# Reading a nanobody interface on a DUF4878 protein

The surface this nanobody covers is a patch of strands and adjoining loops, where hydrophobic side chains mix with polar and charged ones. It belongs to the target, a DUF4878 domain-containing protein from Bacillales. Every structure and binding outcome here is a computer prediction, not an experimental measurement.

Target: MKRLVTVLLGTIWLAGCGSSGPAVEELDRVPREVEEAIETEHSLQMIDNGTASYLVFRTYLSVKPEFETRGSTLIIDLKEAPPKSDQIKTHVYKVETDWKLDTIETRINGEPAPFAVITSI

Starting nanobody: DVQLVESGGGLVNPGGSLRLSCAASGRTSRIYMMGWFRQAPGKEREFVVAIFRSGRTKDAVSLEGRFTISRDNAKNTVYLQINSLRPEDTAVYYCASSEIRFVPPELSESAFNYWGQGTLVTVSS

Co-folded model of the target and the binder:
Amino acid sequence: MKRLVTVLLGTIWLAGCGSSGPAVEELDRVPREVEEAIETEHSLQMIDNGTASYLVFRTYLSVKPEFETRGSTLIIDLKEAPPKSDQIKTHVYKVETDWKLDTIETRINGEPAPFAVITSI
Amino acid sequence: DVQLVESGGGLVNPGGSLRLSCAASGRTSRIYMMGWFRQAPGKEREFVVAIFRSGRTKDAVSLEGRFTISRDNAKNTVYLQINSLRPEDTAVYYCASSEIRFVPPELSESAFNYWGQGTLVTVSS
Repeated sequence: MKRLVTVLLGTIWLAGCGSSGPAVEELDRVPREVEEAIETEHSLQMIDNGTASYLVFRTYLSVKPEFETRGSTLIIDLKEAPPKSDQIKTHVYKVETDWKLDTIETRINGEPAPFAVITSI
Repeated sequence: DVQLVESGGGLVNPGGSLRLSCAASGRTSRIYMMGWFRQAPGKEREFVVAIFRSGRTKDAVSLEGRFTISRDNAKNTVYLQINSLRPEDTAVYYCASSEIRFVPPELSESAFNYWGQGTLVTVSS
């Protein structure tokens, strides 16, 4: 099992380890208060409700997120990948608030991408 | 809401030091970051220094470490220590706070929700 995972699923092992990094989870069901705060004219938005931060990324593509921690900064790289949809998708990631980091840096396909809007709800 | 009140501004000679205070009141339990900005006459307001809930600090590189922030949690108060004052440090100094849990590492004005009315620091030339 371990050897098979190491060879076949190196990337998944890192993601499956979810390991020493923050608890960052893509949501299948978005909390209503968060969904209502999404501004669909923006591709990248942060929504904060006092207990968690929600990173919202809208694109026609699938997204394969990569995470790393540098000092007190969480770096989230949103890698776009096939398949492309004919409808725009809204990807929502929950960042767990009990985690001891100070800042978050977002990248899209490796390039720094500032939030269009940061909303406190 | 959060209310921020700065104090400690005044007239200072070049080379001197000054300590500003900022007392926070209201819903202080959601403050994740406090910091200082300044606005010199005719200039845009610029970042000076901030302190995170963790106790870590970040300062503007251009200010060469002359500005130090500290915090007294019991009083919900942050302090700005300004050393080796220069005439170009003449500005209105603003306290700001953020209830945003995770902000971008570039600490612009948009990272801060609440602002004080400012306190004037004048360094004689």

Numbering is sequential along each chain rather than by an antibody scheme, and residues are the binder's unless assigned to the target. Each mutant is built on and compared with the template, the best design so far.

## R30T and F52R

Q: What happens with threonine at CDR1 position 30 and arginine at CDR2 position 52?

A: The pair is predicted to destabilize the complex severely, leaving no reliable pose. In the template, Arg30 only grazes the target, while Phe52 rests against target Asp102 and Thr103. Losing that ring may matter, but neither mutation is isolated.

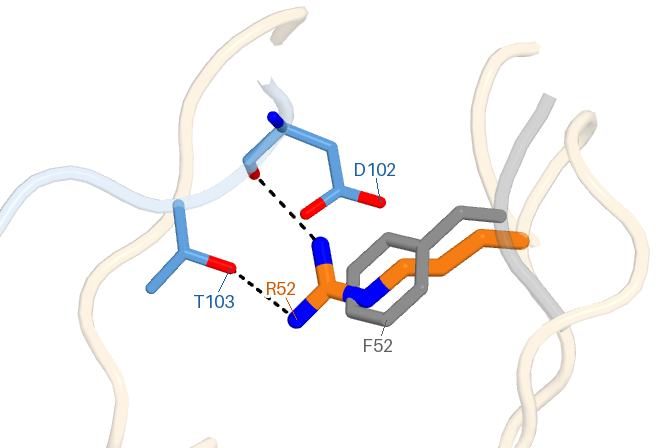
F52R beside target Asp102 and Thr103, with the old side chain gray, the new one orange and target residues blue. In every panel, a dashed line is a polar contact in that particular model; the text follows the consensus of the predictions, so the two can differ.

## E106D and A111Y

Q: How does CDR3 take a shorter acid and an added ring?

A: This mutant comes out ahead in the prediction and becomes the template. Neither Glu106 nor Asp106 holds a steady contact, but Tyr111 reaches target Ile118, which alanine did not. Covering that hydrophobic side chain plausibly outweighs Ser54's lost hydrogen bond to target Asp102, though the mutations share the credit.

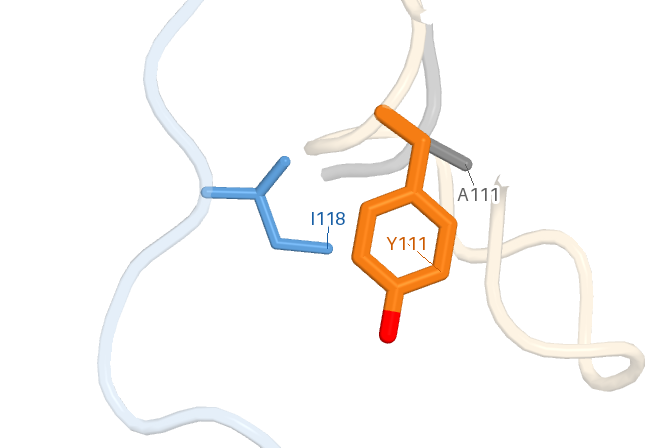
A111Y with target Ile118.

## F52K and E99M

Q: What about lysine in CDR2 and methionine in CDR3?

A: Together they are expected to hurt badly, and no dependable pose emerges. The ring at 52 goes, as does Glu99, whose hydrogen bond to target Ser120 methionine is poorly suited to replace. Either loss could be responsible.

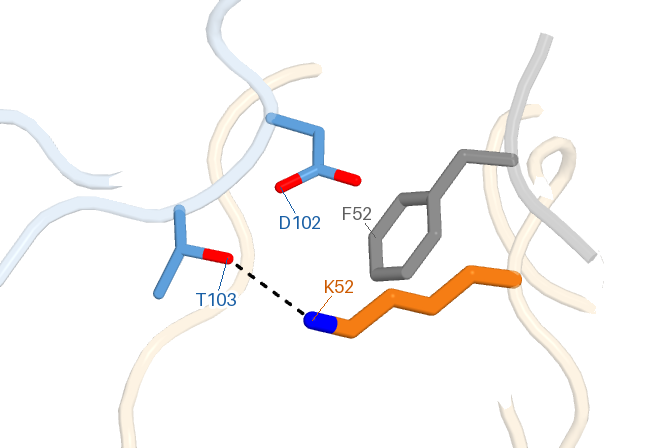
F52K with target Asp102 and Thr103.

## F52R and R56N

Q: Suppose CDR2's arginine moves to 52, leaving asparagine at 56?

A: The mutant falls behind in the prediction. Arg52 hydrogen-bonds to the backbone of target Asp102 but loses Phe52's packing against target Thr103. Asn56 hydrogen-bonds to target Ser72 and Asp102 but, being neutral, cannot keep Arg56's salt bridge. The new polar contacts apparently do not compensate.

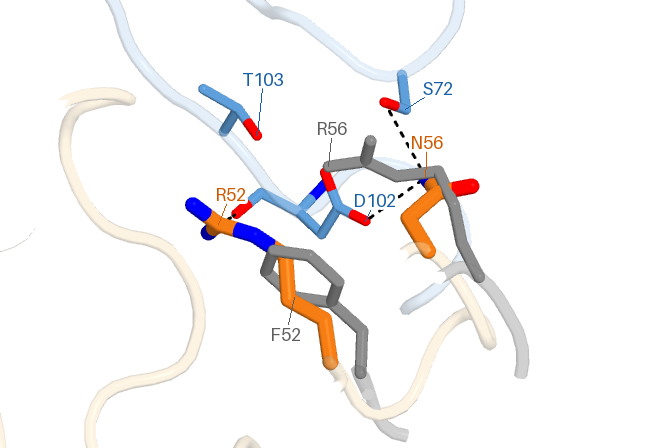
R56N and F52R with target Ser72, Asp102 and Thr103.

## Y32A and M33I

Q: What if CDR1 trades tyrosine for alanine and methionine for isoleucine?

A: These mutations are predicted to stabilize the complex, and both enter the template. Tyr32's packing and hydrogen bond at target Gly50 disappear, and neither new residue holds a steady contact. Meanwhile, Ser54 regains target Asp102, and Arg56 bonds to the backbone of target Trp99 and Lys100. The benefit may be indirect, through resettled loops.

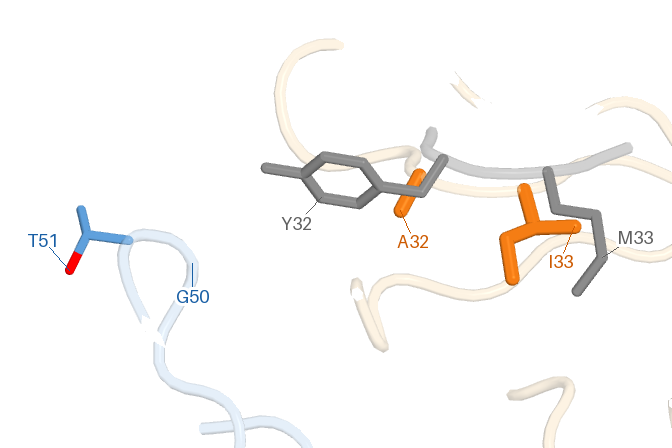
Y32A and M33I with target Gly50 and Thr51.

## R101T and P104S

Q: How do two small hydroxyl side chains fare in CDR3?

A: They come out far behind in the prediction. Thr101 keeps the backbone hydrogen bond to target Asp48 and adds another, but loses arginine's packing along target Gly50 and Thr51. Ser104 gives up proline's contact with target Phe115 and Ile118. This pair alone cannot apportion the cost.

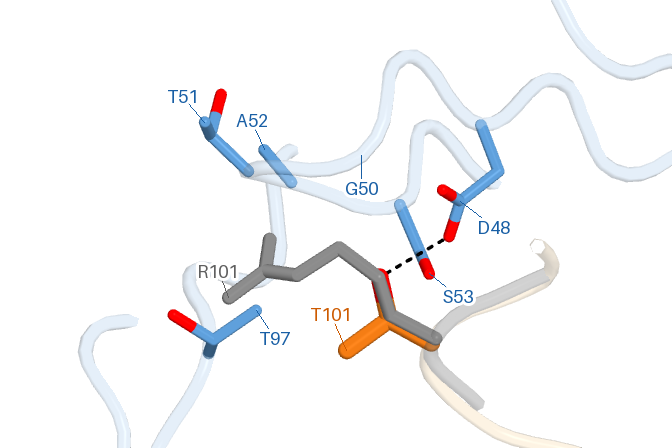
R101T with target Asp48, Gly50, Thr51 and Thr97.

## P104S

Q: And serine at 104 by itself?

A: Alone, it is predicted to destabilize the complex sharply. Proline's nonpolar ring lies against target Phe115 and Ile118, whereas serine merely brushes target Thr103 and Ile104. The likely cost is an uncovered hydrophobic patch, perhaps with a floppier CDR3.

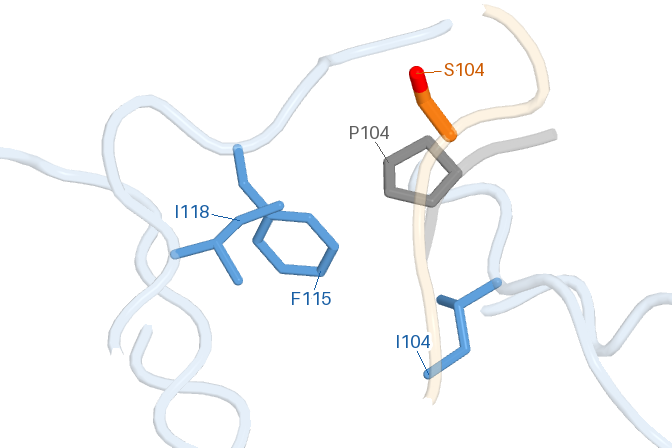
P104S with target Ile104, Phe115 and Ile118.

## V103N

Q: What does asparagine do in place of CDR3's Val103?

A: It is expected to hurt greatly, with no trustworthy pose remaining. Val103 pairs backbone to backbone with target Ile104, as neighboring strands do. Valine favors that extended shape and asparagine much less so, which may explain how a side chain could undo a backbone contact.

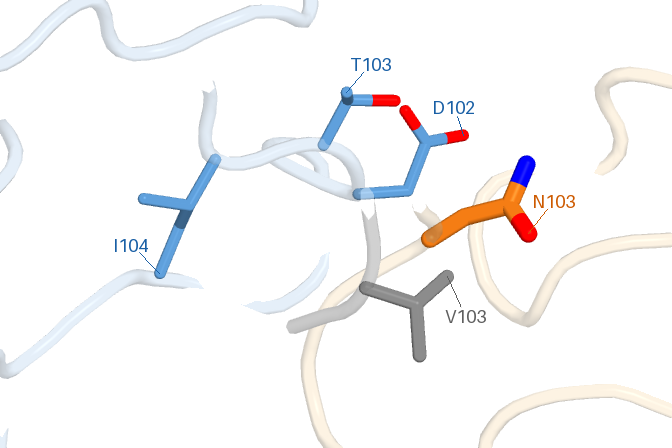
V103N with target Asp102, Thr103 and Ile104.

## F52Y and R101K

Q: What comes of conservative swaps in CDR2 and CDR3?

A: The prediction puts this mutant behind. Tyr52 still touches target Asp102 but no longer target Thr103. Lys101 retains the backbone bond to target Asp48 without arginine's packing on target Asp48, Gly50 and Thr51. Keeping aromaticity and charge seems insufficient when the fit changes.

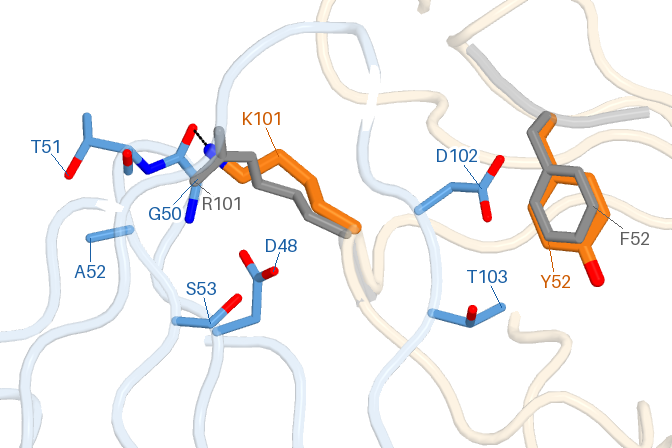
R101K and F52Y with target Asp48, Gly50, Thr51, Asp102 and Thr103.

## Y111K and N113D

Q: What if two charges enter the end of CDR3?

A: The pair is predicted to destabilize the complex heavily, and its pose is uncertain. Tyr111 covers target Ile118 in the template, while Asn113 hardly reaches target Ser120. A charge beside the isoleucine may be unwelcome, although the aspartate could contribute too.

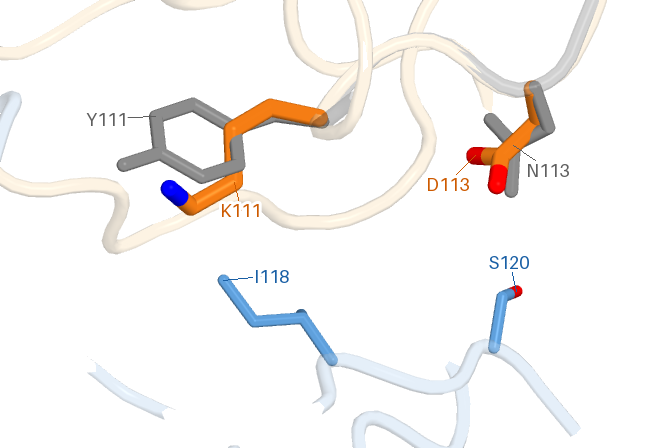
Y111K and N113D laid onto the template's pose, with target Ile118 and Ser120.

## F102I

Q: How does isoleucine compare with phenylalanine at CDR3 position 102?

A: Isoleucine comes out far ahead in the prediction and joins the template. Both residues contact target Thr97, Asp102 and Ile104, but isoleucine exchanges target Val95 and Leu101 for Met46 and Thr103. A compact, branched hydrophobe probably fits this recess better, and it also favors a strand-like backbone.

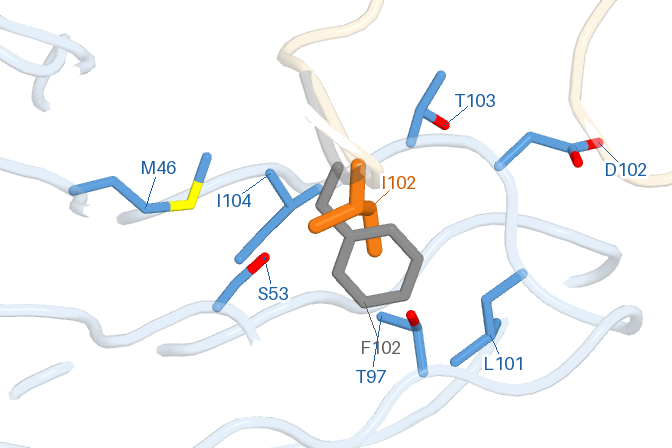
F102I with target Met46, Thr97, Leu101, Asp102, Thr103 and Ile104.

## R30M and I102T

Q: What follows from methionine in CDR1 and threonine at 102?

A: This combination is expected to hurt considerably. Met30 loses Arg30's contact with target Gly50 and its hydrogen bond to the backbone of target Ile121. Thr102 bonds to target Ser53 but no longer reaches target Met46. Branching without isoleucine's nonpolar bulk may be inadequate, though both mutations remove contacts.

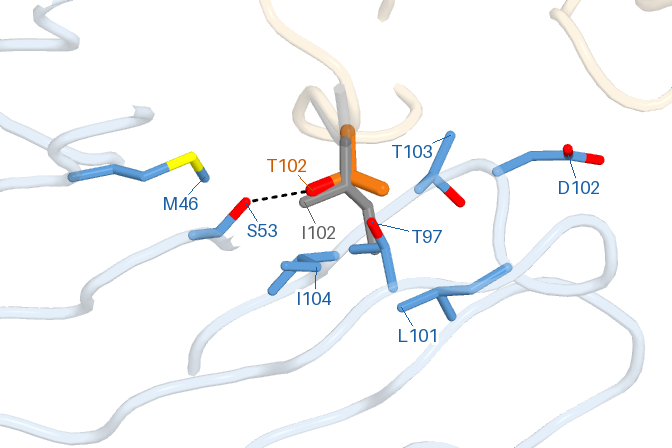
I102T with target Met46, Ser53, Thr97 and Ile104.

## Y111I

Q: What happens with isoleucine at CDR3 position 111?

A: The prediction is essentially level, so the template keeps tyrosine. Ile111 only skims target Ile118, while Val103 gains a backbone bond to target Asp102. Either that compensates, or tyrosine's packing is less important than it first looked.

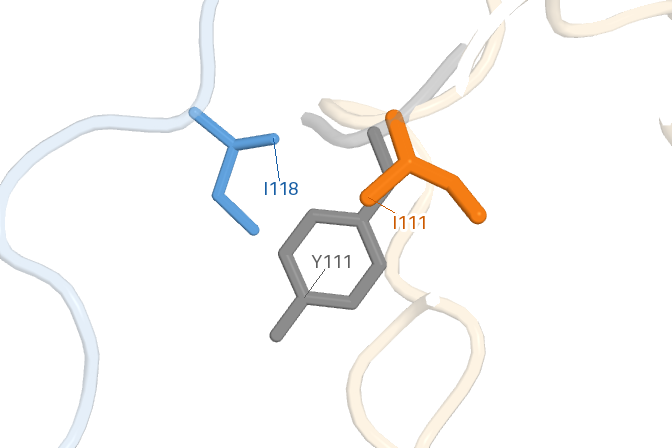
Y111I with target Ile118.

## F52Q and V103I

Q: Consider glutamine in CDR2 with isoleucine at CDR3 position 103. Where does that land?

A: It lands far behind in the prediction. Gln52 bonds to the backbone of target Asp102 but loses target Thr103. Ile103 keeps its pairing with target Ile104 and adds target Asp102, while Ile102 loses target Thr97 and Thr103. The extra hydrogen bonds seem a poor exchange for packing.

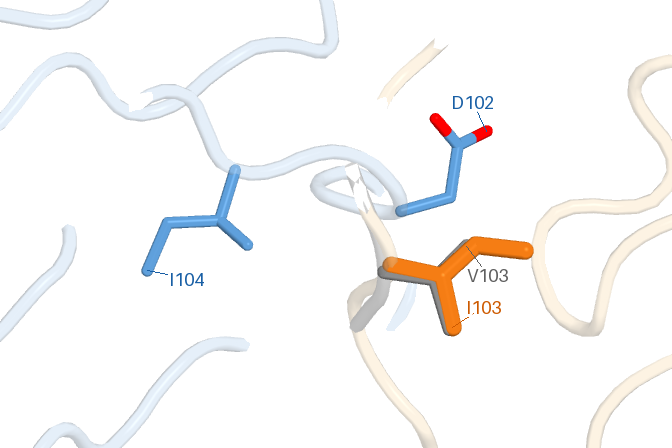
V103I with target Asp102 and Ile104.

## I102Q

Q: How does glutamine behave at 102?

A: It is predicted to destabilize the complex markedly. Gln102 hydrogen-bonds to the backbone of target Leu101 but loses isoleucine's contacts with target Met46 and Thr97. Burying an amide means stripping away its water, a cost the new bond probably fails to repay.

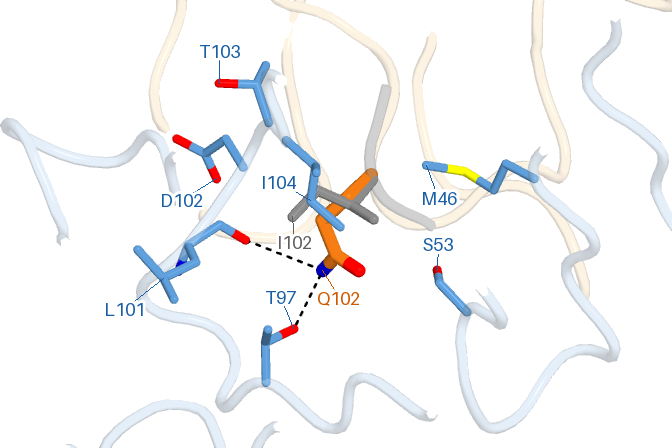
I102Q with target Met46, Thr97, Leu101 and Ile104.

## R56H

Q: What about histidine for CDR2's Arg56?

A: It is expected neither to help nor to hurt, and arginine stays. His56 replaces the salt bridge to target Asp102 with a hydrogen bond and drops the contacts with target Ser72, Trp99 and Lys100, though Ser54 now touches that lysine. The salt bridge therefore looks dispensable.

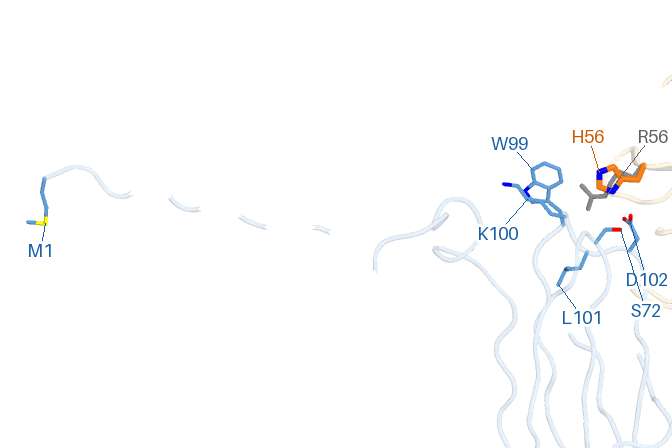
R56H with target Ser72, Trp99, Lys100 and Asp102.

## I102F and V103I

Q: What if phenylalanine returns to 102, with isoleucine next door?

A: The mutant trails far behind in the prediction. Phe102 regains target Val95 and Leu101 but loses target Met46, while Ile103 preserves the backbone pairing with target Ile104. Reversing F102I could explain the drop, so the effect of V103I remains unclear.

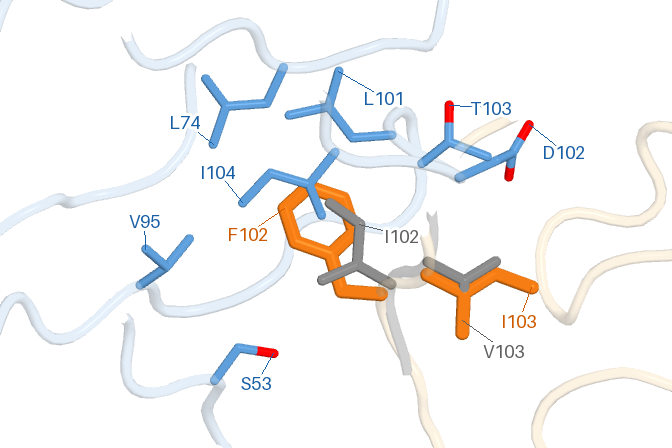
I102F and V103I with target Val95, Leu101, Thr103 and Ile104.

## F52G and I102W

Q: What happens when CDR2 sheds a side chain and CDR3 gains a bulky one?

A: The pair is expected to hurt severely, yielding no credible pose. Glycine cannot replace Phe52's packing against target Asp102 and Thr103, and tryptophan may overfill the recess that Ile102 occupies. The two effects cannot be separated.

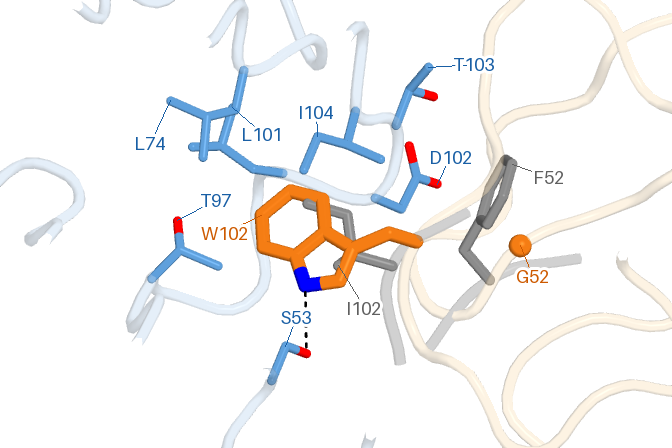
I102W and F52G with target Thr97, Leu101, Asp102, Thr103 and Ile104.

## What this target wants

The best design carries Y32A, M33I, F102I, E106D and A111Y. It comes out far ahead of the start in the prediction, with a confidently modelled interface.

Final nanobody: DVQLVESGGGLVNPGGSLRLSCAASGRTSRIAIMGWFRQAPGKEREFVVAIFRSGRTKDAVSLEGRFTISRDNAKNTVYLQINSLRPEDTAVYYCASSEIRIVPPDLSESYFNYWGQGTLVTVSS

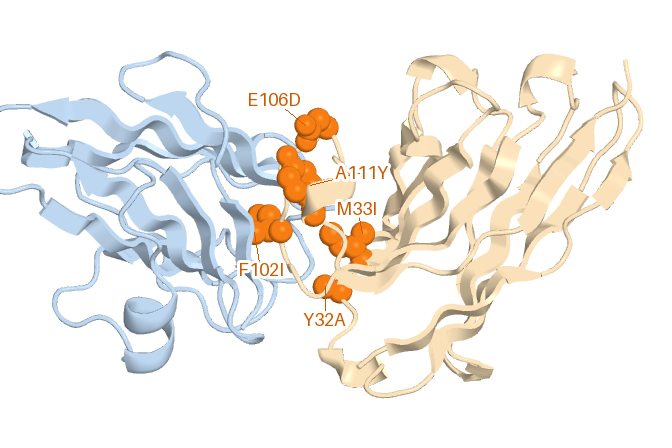
The final complex, with the target pale blue, the binder pale orange and side chains that differ from the start as orange spheres.

The predictions favor a closely fitted, hydrophobic CDR3 core. Position 102 suits isoleucine, against target Met46, Thr97 and Ile104. Position 103 suits strand-favoring valine, pairing with target Ile104, and position 104 suits proline, over target Phe115 and Ile118. Single mutations support all three choices.

Around that core, the predictions favor keeping Phe52 against target Asp102 and Thr103, and Arg101 along target Asp48 and Thr51, although both were changed only alongside other mutations. There is more freedom at 56, where arginine or histidine meets target Asp102, and at 111, where tyrosine and isoleucine fare alike.

What the predictions disfavor is polar or aromatic side chains at 102, asparagine at 103, serine at 104 and, more generally, trading snug packing for extra hydrogen bonds.